# Comparing nanobody variants against a bacterial nucleotidyltransferase

The target was a bacterial nucleotidyltransferase, possibly one domain of it.

Target sequence: MNRERIKEIYLDYKKALERLKAALNEDTAKGSIIVDGTIQRFEFCFELAWKLAKALLSFGGIEAGTPRMVVKEAHQANLIKDGQGWIDMLEDRNKTSHIYDEKQALRIYKKIKGSHFKLLSNFCKAVDTDAL

Starting nanobody, numbered sequentially rather than by an antibody scheme: QVQLVESGGALVQPGGSLRLSCAASGRTSGVALIRWYRQAPGKEREWVAYIRYRKNRKLYEDSVKGRFTISRDDARNTVYLQMNSLKPEDTAVYYCAAVFFGGGRFKLYWGQGTQVTVSS

The two are predicted to dock like this:
Amino acid sequence: MNRERIKEIYLDYKKALERLKAALNEDTAKGSIIVDGTIQRFEFCFELAWKLAKALLSFGGIEAGTPRMVVKEAHQANLIKDGQGWIDMLEDRNKTSHIYDEKQALRIYKKIKGSHFKLLSNFCKAVDTDAL
Amino acid sequence: QVQLVESGGALVQPGGSLRLSCAASGRTSGVALIRWYRQAPGKEREWVAYIRYRKNRKLYEDSVKGRFTISRDDARNTVYLQMNSLKPEDTAVYYCAAVFFGGGRFKLYWGQGTQVTVSS
């Protein structure tokens, strides 16, 4: 994985995080579309996050092919600190493919707002921008 | 933080050999691997070789494969680049870089560079 590819993923990730943050600042009383839109933006942010982590690990000589393996390897290598938080986030990401009622959507929304966004934001800050 | 100091650059005739050293100090336990780069005048910096600290895995750019050998001395925290069968096109400033994972952070540390000149 070359440095230019990592930079491309990083810039996309940063933009996706800004969009997720904007959605999290909206009042959910405006309608279920705010909750649904937040979940969609979270899905995209998570996809970019694990691909960025995979690319960084590969640049450091560590290969991992699945999101779960990437999280495990990143924690073991000290690229991320909160391994359990990232696993919880992956599990919630997997649940988003099977949301069929508003109650489930709201539970995941609350986890994104209360926990997952912070993990994603901290990971964005963890990358030394001078290296990109 | 990790500090890297390269040494061993010199003027050498075509067909000659040099050994470059990259001495690492500081918080080296977080170093995942050391990469060698080179930059010729008027050209972009290009990757040459790397070595992982934990698994002793080595990889080489095609143009140096078979001529350059990367190795590690853990006791001295030093990575070496043995350069054999040197050619004028190997003339460049050679840099080492440390890929660091630690404290929930990704960092890349660079040395100052060492000049290698291959000329008659």

Every structure and binding effect described here was predicted by computation, not measured.

## Trial 1: F106Q

Computationally, the F106Q variant bound far less favorably than the starting design, which remained the incumbent. In CDR3, Phe106 had rested against target Leu56, Phe59 and Val127, its backbone hydrogen-bonded to those of target Ala126 and Asp128. Glutamine gave no reliable pose, suggesting that a polar amide suited this hydrophobic patch poorly.

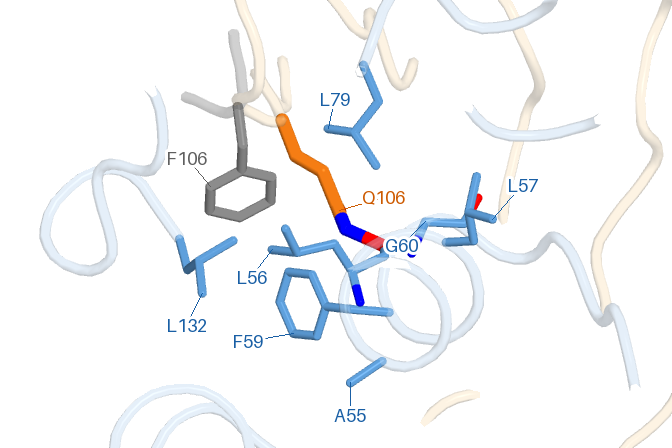
F106Q, with the old side chain gray, the new one orange, and target residues including Leu56 and Phe59 blue. Throughout, dashed lines are the polar contacts of just the one model drawn; some don't hold up in repeat predictions, and the text doesn't count them.

## Trial 2: R35V

With R35V, the predicted interaction was strongly disfavored relative to the incumbent. Arg35 in CDR1 had lain against target Phe59 and hydrogen-bonded to its backbone. The variant could not be placed confidently, perhaps because valine lacks both arginine's reach and its side-chain hydrogen-bond donors.

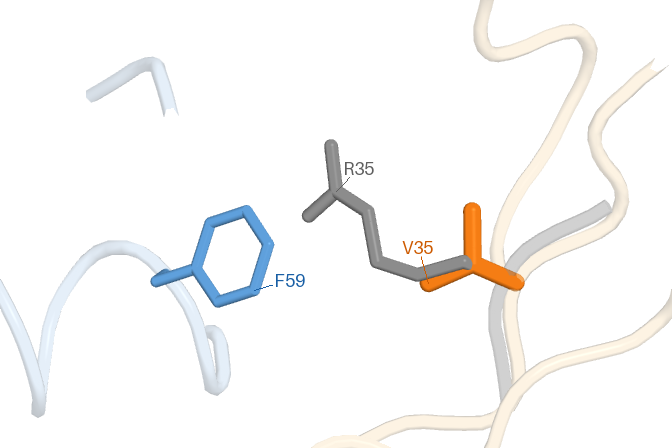
R35V, overlaid on the earlier design's pose, beside target Phe59.

## Trial 3: K107V

For K107V, modelled binding showed a large loss against the incumbent. Lys107 in CDR3 had only grazed target Asp128, yet valine left no dependable pose. Lost charge attraction may have contributed, but so faint a contact did not explain the size of the effect.

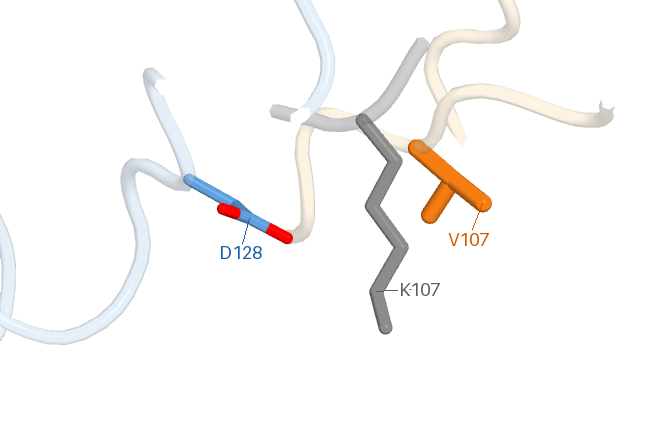
K107V beside target Asp128.

## Trial 4: R105W

The prediction for R105W was much weaker binding than the incumbent's. Arg105 in CDR3 had touched target Ala126, and with tryptophan no convincing arrangement emerged. The rigid, bulky ring may have fitted badly where a flexible, charged chain had lain.

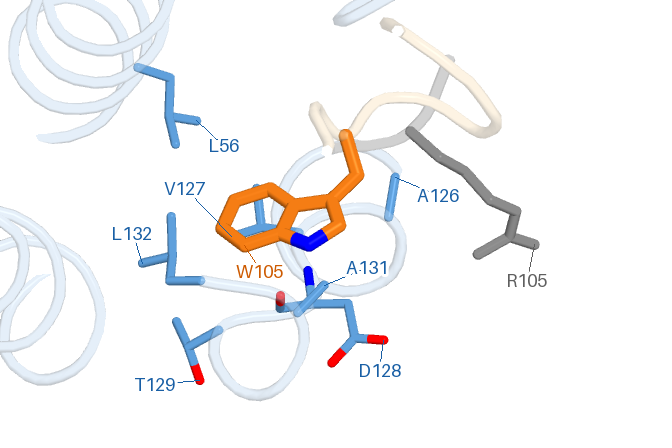
R105W with target residues including Ala126, Val127 and Asp128.

## Trial 5: F106V

Variant F106V behaved in the model as a severely compromised binder beside the incumbent. Without the CDR3 ring that had met target Leu56, Phe59 and Val127, the binder's placement became uncertain. Valine is also nonpolar, so this site probably required size and shape as well as hydrophobicity.

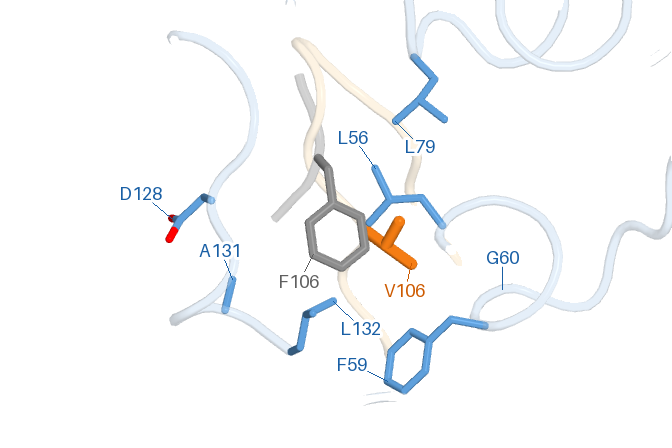
F106V with target residues including Leu56, Phe59 and Leu132.

## Trial 6: F100W

Computationally, the binder carrying F100W compared favorably with the incumbent and replaced it. Neither phenylalanine nor tryptophan at this CDR3 position touched the target consistently, so contacts did not explain the gain. The larger ring might have supported the loop's shape.

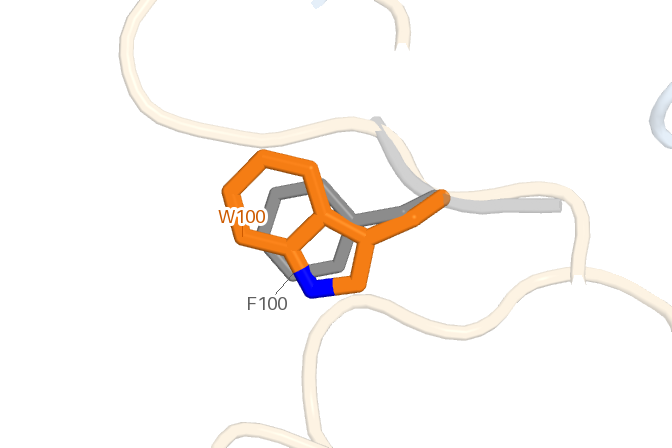
F100W, with no target residue near enough to draw.

## Trial 7: L33A

With L33A added to F100W, the predicted interaction was favored, and this variant became the incumbent. Ala33 in CDR1 sat against target Gly60 just as leucine had, while binder Tyr50 gained contact with target Gly61. Glycines leave the backbone exposed, and a smaller side chain plausibly let the binder settle closer to it.

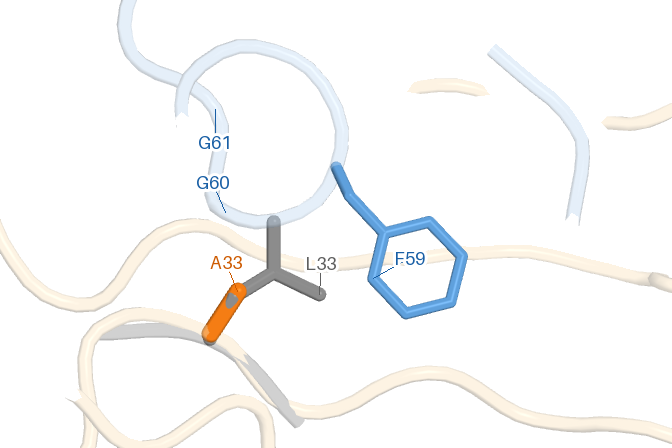
L33A beside target Phe59, Gly60 and Gly61.

## Trial 8: K55D/K58G

For K55D/K58G, modelled binding showed a gain over the incumbent, and both mutations were carried forward. Neither CDR2 position made lasting contact before or after. Nearby, binder Arg54 gained packing against target Ile62 and a salt bridge to target Glu73, while binder Arg52 lost its hydrogen bond to the backbone of target Gly61. Altered charge or flexibility may have repositioned the loop, but neither mutation could be credited alone.

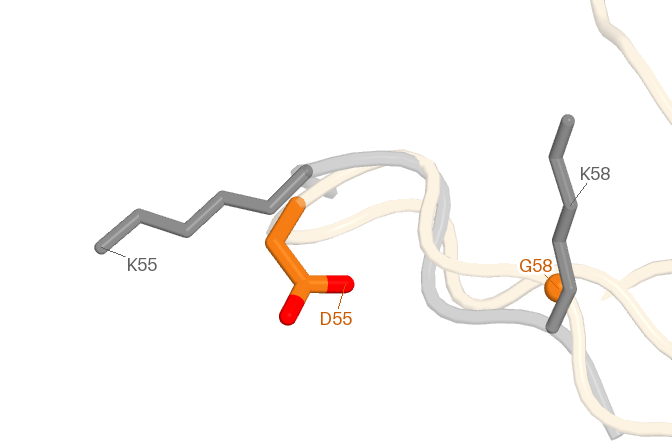
K55D/K58G, with no target residue near enough to draw.

## Trial 9: F106K

The prediction for F106K was far poorer binding than the incumbent's. By now, binder Phe106 reached target Leu132 as well as Leu56, Phe59 and Val127. Lysine yielded no trustworthy pose, consistent with the cost of removing a well-fitted ring and burying a charge among nonpolar residues.

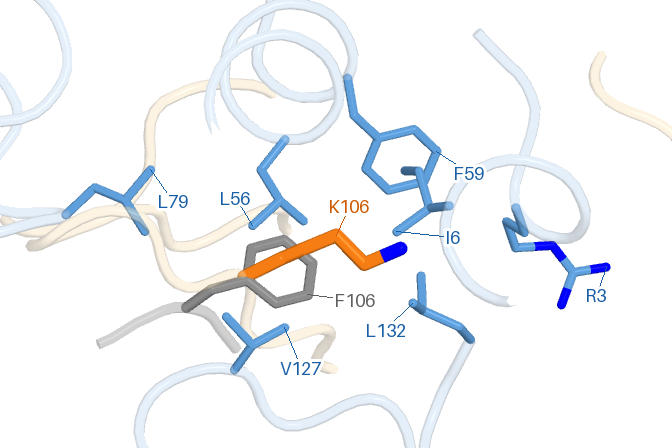
F106K, overlaid on the earlier design's pose, with target residues including Leu56, Phe59, Val127 and Leu132.

## Trial 10: Y50H/G102T

Variant Y50H/G102T behaved computationally as a much weaker binder than the incumbent. Tyr50 in CDR2 had leaned on target Gly61, and Gly102 in CDR3 had shared a backbone hydrogen bond with target Asn78. No reliable complex emerged. Histidine may have covered the surface less well, or threonine may have restricted the loop's turn, but their effects were not separated.

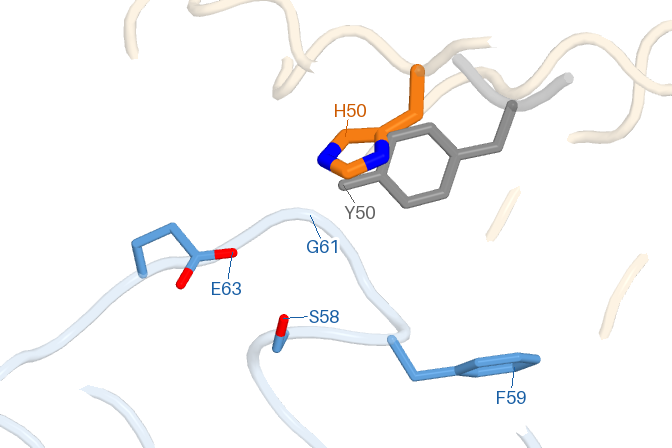
Y50H with target Ser58, Phe59, Gly61 and Glu63.

## Trial 11: A32Y

Computationally, the binder carrying A32Y bound comparably to the incumbent and was not kept. Ala32 in CDR1 had touched target Gly60, and tyrosine preserved that contact while extending to target Ile62 and Ala77. A broader footprint thus did not guarantee better predicted binding.

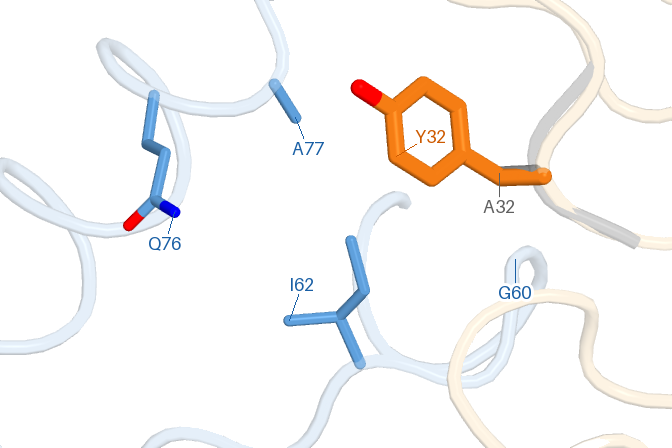
A32Y with target Gly60, Ile62, Gln76 and Ala77.

## Trial 12: F101I

With F101I, the predicted interaction was heavily disfavored relative to the incumbent. Phe101 in CDR3 had spanned target Leu56, Leu57, Gly60, Ala77 and Leu79, whereas isoleucine reached only Ala77 and Leu79. Binder Gly102 also lost its backbone bond to target Asn78, and binder Phe106 lost contact with target Val127 and Leu132. The ring therefore seemed both to bridge the patch and to position the loop.

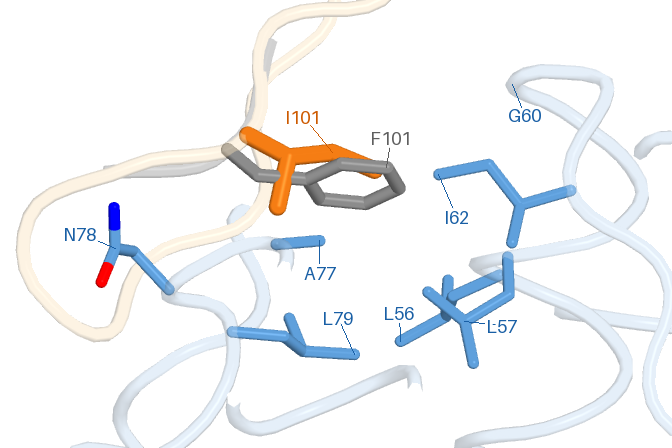
F101I with target residues including Leu56, Leu57, Ala77 and Leu79.

## Trial 13: Y50N/F106W

For Y50N/F106W, modelled binding fell far below the incumbent's. Where Tyr50 in CDR2 had rested on target Gly61, asparagine merely brushed target Phe59, Gly60 and Gly61. Trp106 in CDR3 kept phenylalanine's contacts and added target Leu79 and Ala131.

Binder Arg52 regained its bond to target Gly61, but binder Ala32 and Phe101 lost target Gly60, and Phe101 also lost target Leu56. The larger ring may have displaced its neighbors, although losing the tyrosine could equally have been responsible.

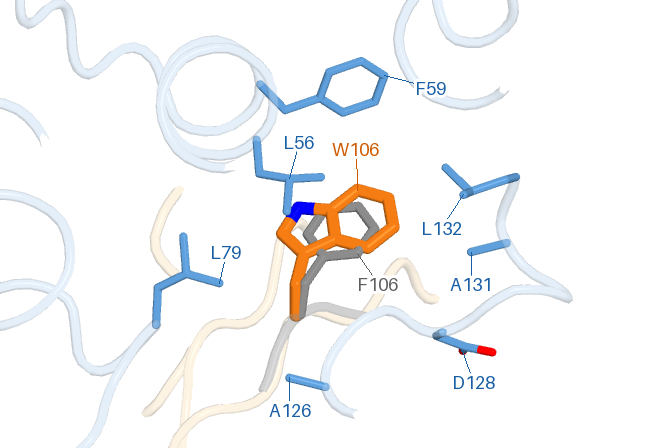
F106W with target residues including Leu56, Phe59, Leu79 and Ala131.

## Trial 14: R105Q

The prediction for R105Q was binding about equal to that of the incumbent, which stayed. Glutamine preserved this CDR3 position's contact with target Ala126, and binder Lys107 gained packing against target Asp128. Taken with R105W, this suggested that a slender, flexible side chain mattered more here than positive charge.

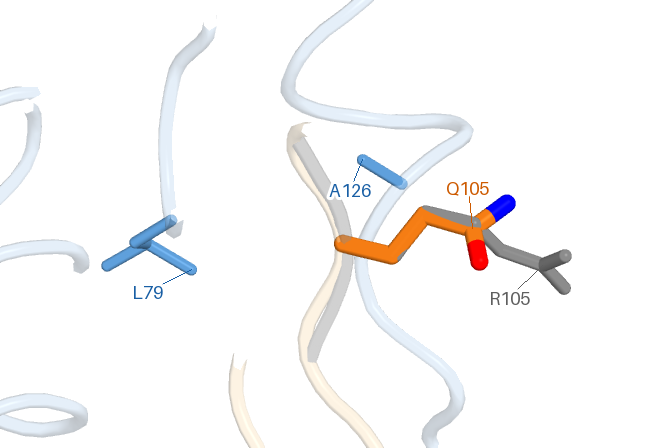
R105Q with target Leu79 and Ala126.

## Trial 15: G104D

Variant G104D behaved in the model as a far poorer binder than the incumbent. Gly104 in CDR3 had bonded backbone to backbone with target Asn78. Aspartate shifted that bond to target Leu79, touched target Lys81 and hydrogen-bonded to its backbone.

Binder Gly103 took up bonding to target Asn78, binder Arg52 bonded to target Gly61, and binder Lys107 packed against target Asp128. However, binder Ala32 and Phe101 lost target Gly60, and binder Leu108 lost target Leu132. The loop had apparently shifted, and its new contacts did not repay the lost packing.

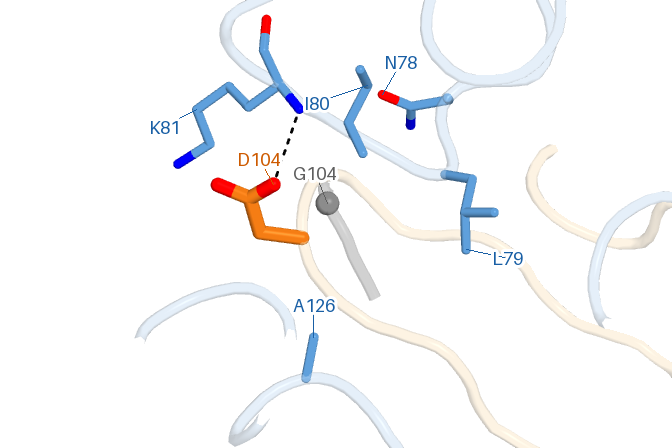
G104D with target residues including Asn78, Leu79 and Lys81.

## The resulting design

The best design carried L33A/K55D/K58G/F100W and was predicted to bind far better than the start, with a confidently modelled interface.

Final sequence: QVQLVESGGALVQPGGSLRLSCAASGRTSGVAAIRWYRQAPGKEREWVAYIRYRDNRGLYEDSVKGRFTISRDDARNTVYLQMNSLKPEDTAVYYCAAVWFGGGRFKLYWGQGTQVTVSS

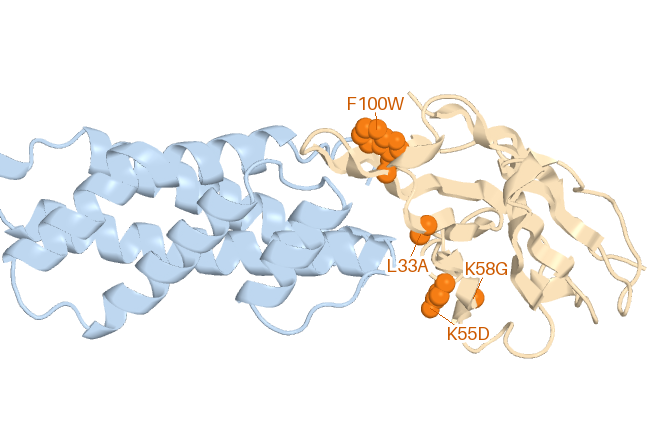
The final complex, with the target pale blue, the binder pale orange, and side chains that differ from the start as orange spheres.

## What this target wants from a binder

The predictions favored a hydrophobic CDR3, with Phe101 and Phe106, supported by Val99 and Leu108, covering the patch around target Leu56, Phe59, Leu79 and Leu132. Binder Gly102 and Gly104 paired with the backbone of target Asn78, and binder Arg35 bonded to that of target Phe59. Salt bridges joined binder Arg54 and Lys107 to target Glu73 and Asp128, respectively.

They also favored a small residue at binder position 33 and, away from direct contact, Trp100 and the Asp55/Gly58 pair. Tyrosine at 32 and glutamine at 105 were tolerated.

They disfavored nonaromatic replacements at binder positions 101 and 106, valine at 35 or 107, tryptophan at 105 and aspartate at 104. Y50H/G102T and Y50N/F106W were disfavored as pairs, with individual contributions unresolved. Overall, preserving the central packing appeared to count for more than adding contacts around it.